# Side-chain substitutions in a minibinder against a bacterial phosphodiesterase

The target was a bacterial phosphodiesterase, possibly a single domain of it.

Target sequence: MKDTLERYLKRLEELEDIVNSFEAVNKSYAIQAGREVRVFVDSDKVDDYGAAKIAKDIATKIEEELKYPGEIKVNVLRETRSIEYAR

Starting binder sequence: NNESEEEELEEEIKDLEELEELIKLFEKIMKEMIKDVEEDLKEYLKSPEPSERSIEFYKEIIEELKKDKRVIGQELTKQADELKKKIERKKKRQ

Predicted complex (target, then binder):
């Protein structure tokens, strides 16, 4: 169990490193014990086609770089935030 | 023999200590991730017109992380408790 937990925690770290290597990604979270990663991309940098491409590219990079990737779902959401300052 | 059994006991005690430290690290990591997502949702809700799809996306992440923390944490704690009992039985036989 200790080795399994260590592999799980390392997998979370590796998933985060892969996903954050994509410039348009603001943040990501691994859920379902690392079998799904939820990814937030900036809608100012990425349109709907770009979001689909990023999801595919992330999944491909995961398959290439994780030694034993298993089935991992990549779920991407485009996020828009409007920020204004009082002048 | 007794020396070999004492070496196994010492190894088991070390394994328990390492497992307990990993459990603490796991709990801390999960707690921090849940807090980060909860703060992200709180910040997103300040948007002028927050999307119900995005809110659900955040809420699902929070619920799944809480489930991971509970389920994995309970299983690890159970295994640590079982190892503690094994160690205590071996100590009492001496």
């Amino acid at each position: 169990m200790k080795d399994t937990l260590e592999r799980y925690l390392k997998r979370l770290e590796e998933l985060e490193d892969i996903v954050n290597s994509f410039e348009a990604v603001n943040k990501s979270y691994a859920i379902q014990a690392g079998r799904e990663v939820r990814v937030f991309v900036d809608s100012d940098k990425v349109d709907d086609y770009g979001a689909a491409k990023i999801a595919k590219d992330i999944a491909t990079k995961i398959e290439e770089e994780l030694k034993y990737p298993g089935e991992i779902k990549v779920n991407v959401l485009r996020e828009t935030r409007s920020i204004e300052y009082a002048r | 023999n007794n020396e070999s059994e004492e070496e196994e006991l010492e190894e088991e005690i070390k394994d328990l200590e390492e497992l307990e430290e990993l459990i603490k690290l796991f709990e801390k990591i999960m707690k921090e991730m849940i807090k980060d997502v909860e703060e992200d949702l709180k910040e997103y809700l300040k948007s002028p017109e927050p999307s119900e799809r995005s809110i659900e996306f955040y809420k699902e992440i929070i619920e799944e992380l809480k489930k991971d923390k509970r389920v994995i944490g309970q299983e690890l704690t159970k295994q640590a408790d079982e190892l503690k009992k094994k160690i205590e039985r071996k100590k009492k036989r001496q």

Every structure and ranking here reflects a computational prediction of the interface rather than an experimental measurement.

## 1. R53->A

The substitution R53->A ranked about level with the parent sequence, the running best, and was not kept. In the binder's second helix, R53 had rested against target L77, which alanine no longer reached. That contact appeared dispensable, although a new backbone hydrogen bond between binder E49 and target R81 may have compensated.

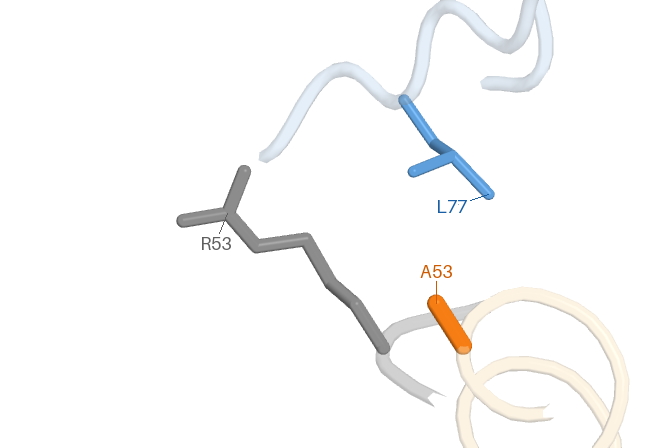
R53->A beside target L77, with the old side chain gray, the new one orange and target residues blue. Throughout, dashed lines are the polar contacts of just the one model drawn; the discussion ignores those that don't recur across predictions.

## 2. V37->W and D68->R

Combining V37->W with D68->R ranked far worse, so the parent stayed. V37, in the first helix, had lain against target Y29, while D68, in the second, had hydrogen-bonded to the backbone of target Q32 and A33. The variant could not be placed reliably on the target. Tryptophan's bulk or the charge reversal could have been responsible.

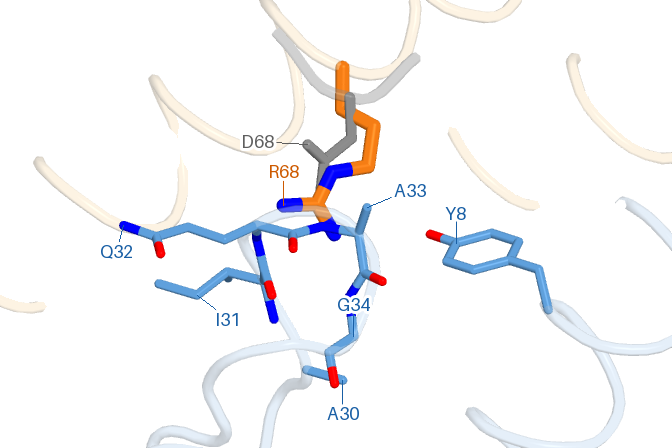
D68->R laid onto the parent's pose, near target Y8 and A30 through G34.

## 3. I23->V and F57->L

With I23->V and F57->L, the variant ranked lower and was discarded. First-helix position 23 made no consistent target contact with either residue. The second-helix F57 ring had covered target R38, F40, N75 and L77, whereas leucine only grazed R38, F40 and L77. Reduced coverage of these strands was the likelier cause, though the substitutions were not separated.

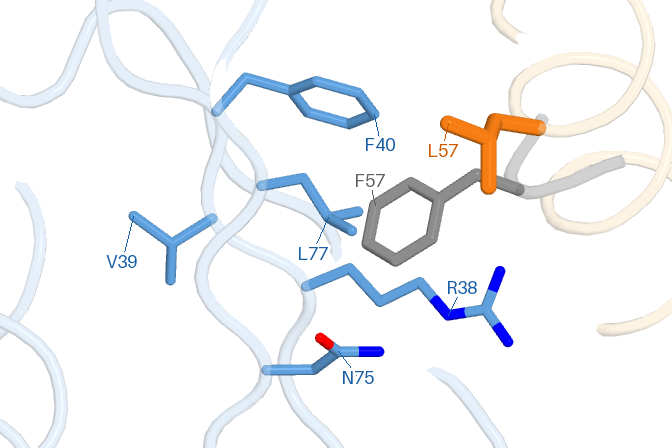
F57->L among target R38, V39, F40, N75 and L77.

## 4. E64->P

E64->P ranked worse than the parent and was dropped. Proline preserved this second-helix position's contact with target I31, and binder D36 even gained interactions with target K27 and Y29. The contacts did not explain the decline. Proline lacks a backbone amide hydrogen and may have strained the helix.

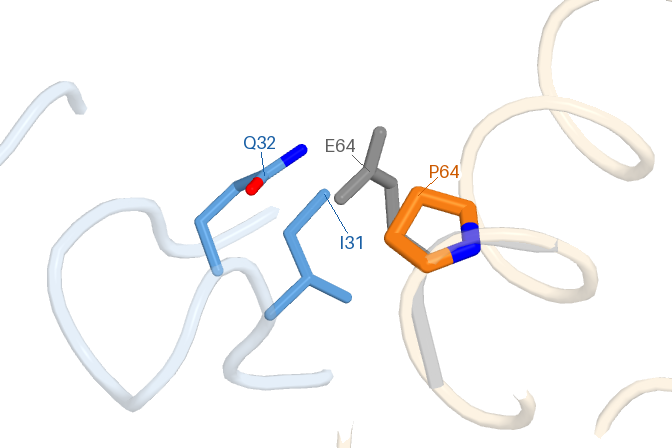
E64->P beside target I31 and Q32.

## 5. E43->L

The ranking was essentially unchanged by E43->L, which was not retained. The first-helix glutamate had no stable target partner, but leucine reached target I83. Binder D36 also engaged target K27 and Y29, and binder Y58 met target E79. These additions brought no evident benefit.

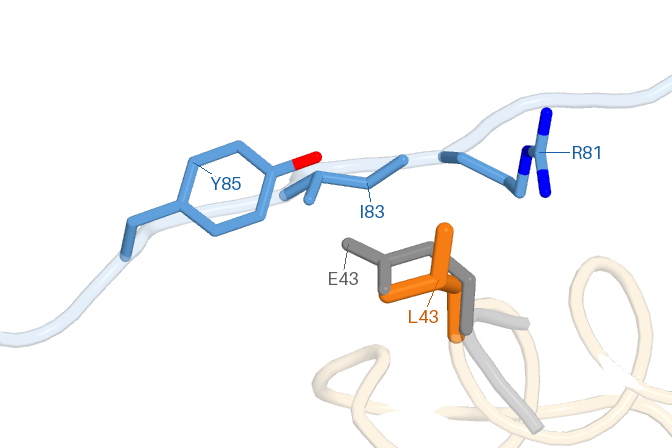
E43->L near target R81, I83 and Y85.

## 6. L22->R and E75->D

L22->R together with E75->D ranked much like the parent, which remained in place. First-helix L22 had contacted target K2, L5 and E6. Arginine gave up L5 but formed a salt bridge with E6, plausibly an even exchange of hydrophobic contact for charge pairing. In the second helix, either acid at position 75 only brushed target M1.

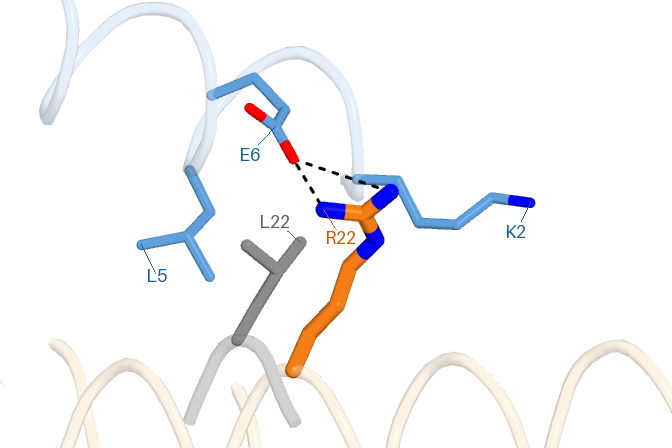
L22->R beside target K2, L5 and E6.

## 7. E60->D and E64->Q

The second-helix substitutions E60->D and E64->Q left the ranking about where it was, and neither was adopted. The shorter acid at position 60 still paired with target R38, and glutamine still lay against target I31. Binder D15 gained a salt bridge to target K2. Preserving the existing interactions probably explained the tolerance.

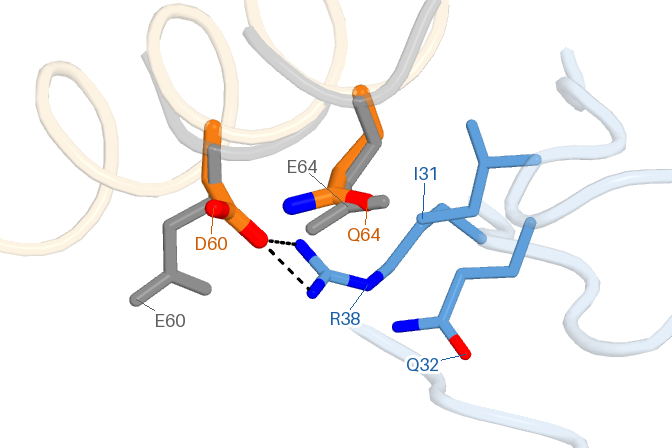
E60->D and E64->Q near target I31, Q32 and R38.

## 8. V37->W and E64->I

The variant carrying V37->W and E64->I ranked far lower and was set aside. The original residues had contacted target Y29 and I31, respectively, but no dependable binding arrangement emerged after substitution. Tryptophan was shared with variant 2, suggesting insufficient room beside Y29, although it was never tested alone.

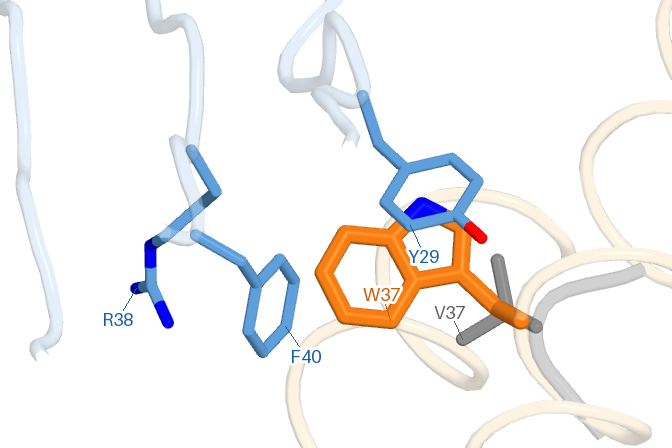
V37->W laid onto the parent's pose, near target Y29, R38 and F40.

## 9. Y44->E and I61->L

Y44->E with I61->L ranked worse, leaving the parent unchanged. First-helix Y44 had skimmed target E79 and R81; glutamate paired with R81 but approached the like-charged E79. Second-helix I61 had sat against target Y29, R38 and F40, and leucine added I31. Meanwhile, binder F26 lost target L5 and binder D40 lost its hydrogen bond to Y29. Either charge repulsion or altered packing could have outweighed the gains.

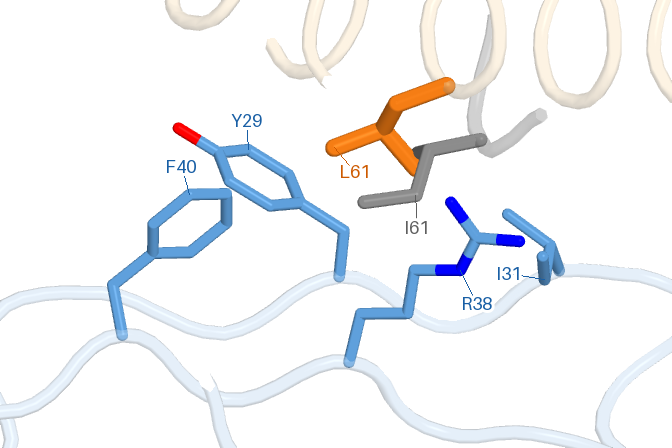
I61->L among target Y29, I31, R38 and F40.

## 10. L76->F

L76->F ranked better and became the parent sequence. In the second helix, leucine had touched target M1 and L5, while phenylalanine lay against T4 and L5. Binder F26 additionally reached target L9, and binder I72 reached target A33. The larger ring probably fitted the target's amino-terminal helix more closely and helped seat neighboring hydrophobic side chains.

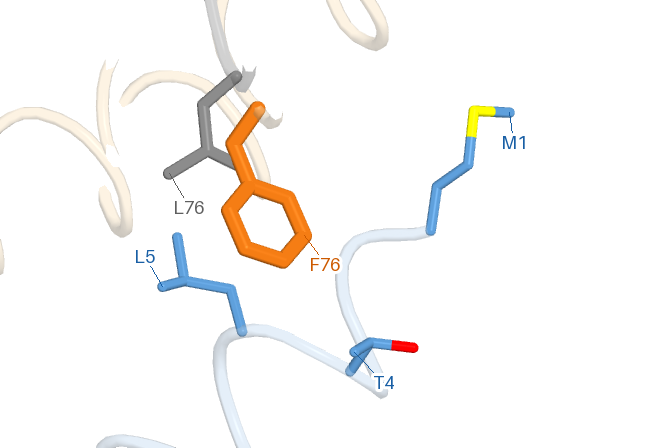
L76->F beside target M1, T4 and L5.

## 11. E60->G and D68->A

Against the new parent, E60->G with D68->A ranked lower and was not kept. Glycine removed the salt bridge to target R38. Alanine lost the hydrogen bonds to the backbone of target Q32 and A33 and merely grazed Y8, while binder I72 also lost A33. These polar losses, perhaps compounded by glycine's flexibility within the second helix, apparently outweighed new contacts with target K27 and R38.

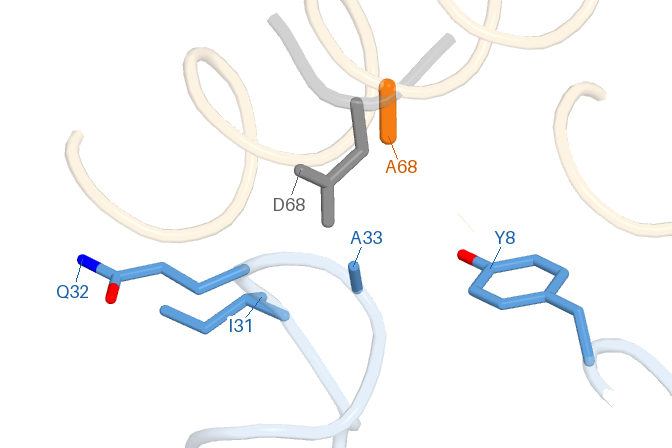
D68->A near target Y8, I31, Q32 and A33.

## 12. D40->S and Y58->K

A higher ranking followed D40->S and Y58->K, and both were carried forward. Serine relinquished the first-helix aspartate's interactions with target K27 and Y29, but binder D36 picked up a salt bridge to K27. In the second helix, lysine kept tyrosine's contact with target F40 and replaced its hydrogen bond to target E79 with a salt bridge. Lysine's long, charge-tipped chain seemed suited to both neighbors, though its contribution was not isolated.

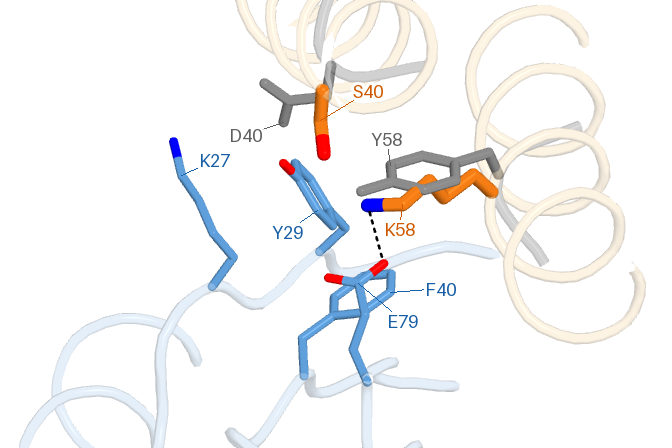
Y58->K and D40->S near target K27, Y29, F40 and E79.

## 13. D36->E and I61->T

D36->E and I61->T together ranked worse, and the parent was retained. Glutamate preserved the first-helix interactions with target K27 and Y29. Threonine kept target Y29 and R38, hydrogen-bonding to the latter, but lost F40; binder R53 also left target L77. A smaller, polar residue may have filled the space between the aromatic rings poorly, although the longer acid could also have contributed.

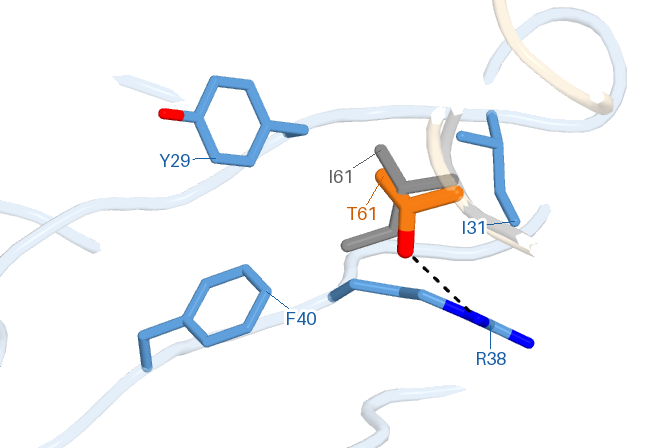
I61->T among target Y29, I31, R38 and F40.

## 14. L22->W and L65->Y

The pair L22->W and L65->Y ranked far worse and was abandoned. Tryptophan exchanged target L5 for L9. Second-helix tyrosine extended from target I31 to Y29 and A30, hydrogen-bonding to the A30 backbone. However, the salt bridges from binder D15 to target K2 and binder K58 to target E79 disappeared. Since variant 6 had tolerated losing L5, displacement by the bulky rings seemed the likelier explanation.

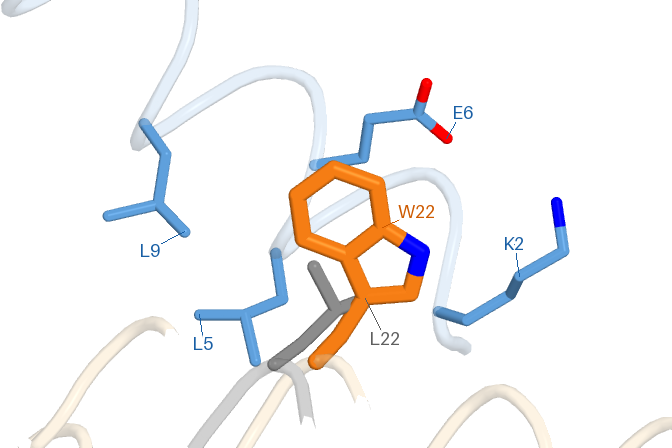
L22->W beside target K2, L5, E6 and L9.

## 15. P48->K and R53->V

P48->K with R53->V made no appreciable difference to the ranking, so neither was kept. Lysine lost the faint contact between the binder's connecting loop and target S82, and valine barely reached target L77. As in variant 1, this edge of the interface appeared to contribute little.

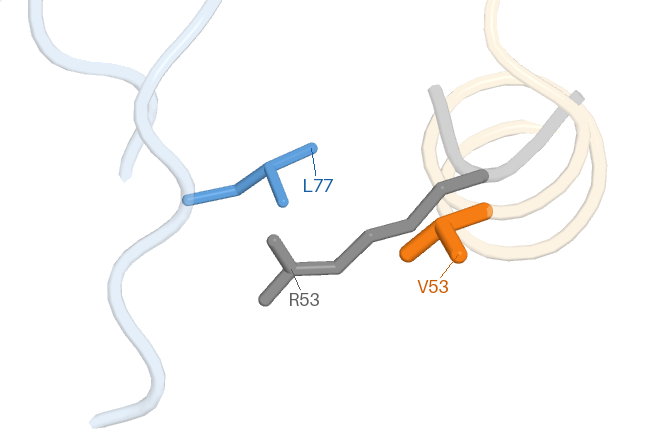
R53->V beside target L77.

## 16. I61->F

On its own, I61->F ranked far below the parent and was discarded. Phenylalanine retained target Y29, R38 and F40 and added I31. Despite further gains elsewhere, binder Y44, R53 and F57 lost target E79, L77 and N75, respectively. The ring may have wedged the binder away from that strand. With the leucine and threonine variants, this suggested a site sensitive to both size and shape.

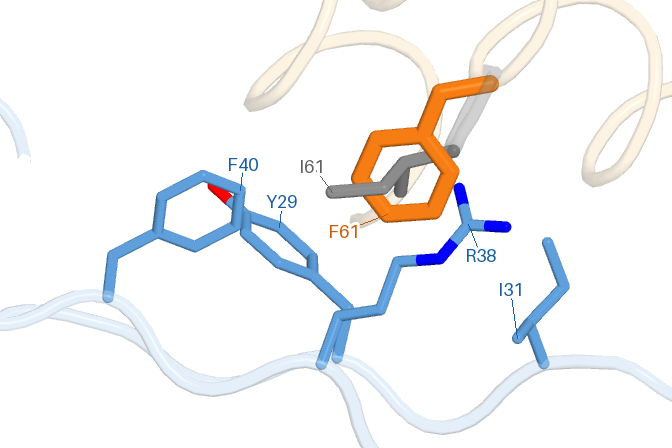
I61->F among target Y29, I31, R38 and F40.

## 17. M30->H and E64->D

M30->H combined with E64->D ranked higher, giving a new parent sequence. First-helix methionine had only brushed target Y8, whereas histidine lay against it and formed a hydrogen bond. Aspartate kept target I31 and added hydrogen bonds to the side chain and backbone of target Q32. Both substitutions supplied apparently well-placed polar groups, and either or both could have produced the gain.

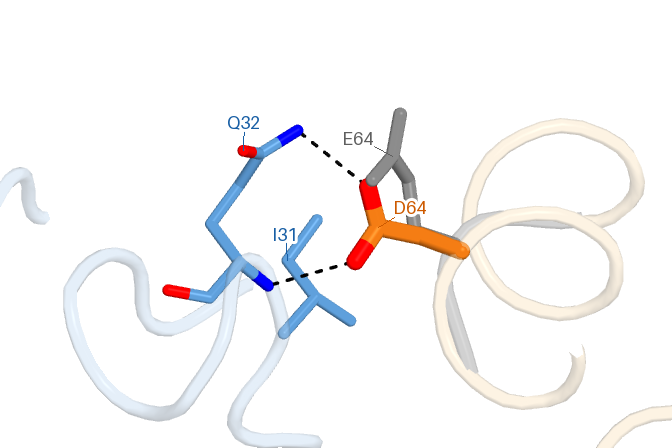
E64->D beside target I31 and Q32.

## 18. L19->M and D36->E

The first-helix substitutions L19->M and D36->E ranked lower and were not adopted. Methionine added target M1 to the existing K2 contact, and glutamate maintained the interactions with target K27 and Y29. Yet binder H30 lost target Y8, and binder Y44 lost target E79. A small shift of the helix might have been responsible, but neither substitution was tested alone.

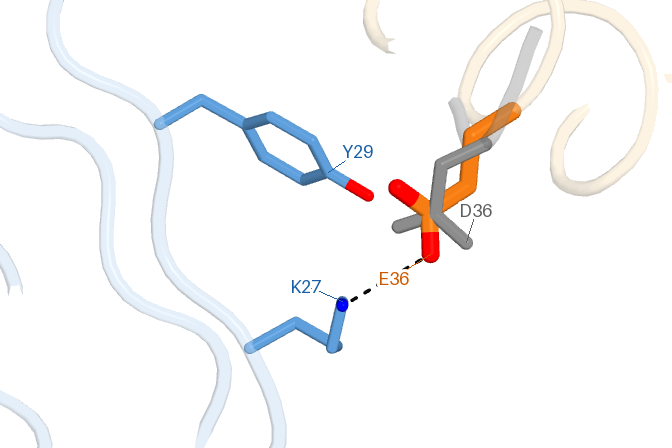
D36->E beside target K27 and Y29.

## The resulting design

Variant 17 was the best overall, carrying M30->H, D40->S, Y58->K, E64->D and L76->F. It ranked far better than the starting binder, and its interface was predicted with confidence.

Final binder sequence: NNESEEEELEEEIKDLEELEELIKLFEKIHKEMIKDVEESLKEYLKSPEPSERSIEFKKEIIEDLKKDKRVIGQEFTKQADELKKKIERKKKRQ

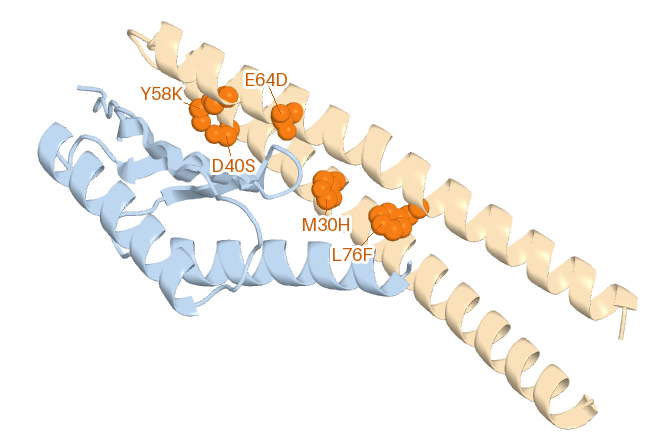
The final complex, with the target pale blue, the binder pale orange and side chains that differ from the start shown as orange spheres.

## What the predictions favored

On the target's strands, the predictions favored closely fitted hydrophobic side chains: aromatic F57 over target R38, F40, N75 and L77, branched I61 between target Y29 and F40, and modestly sized V37 and L65 against target Y29 and I31. The target's amino-terminal helix accommodated binder L22, F26, I72 and F76, with phenylalanine preferred to leucine at position 76.

Around these patches, the better-ranked designs matched the target's polar groups. Binder acids E18, D36 and E60 paired with target K2, K27 and R38, respectively, and binder K58 paired with target E79. Binder D64 and D68 hydrogen-bonded to the target's Q32–A33 loop, and binder H30 to target Y8. Binder positions 43, 48 and 53 appeared more permissive.

The clearest substitutions to avoid were phenylalanine at binder position 61 and proline at 64. Paired substitutions also cautioned against large rings at 22, 37 or 65, shrinking F57, lengthening D36, and removing the acids at 60 and 68. Extra contacts often failed to improve the predicted interface when established ones were lost.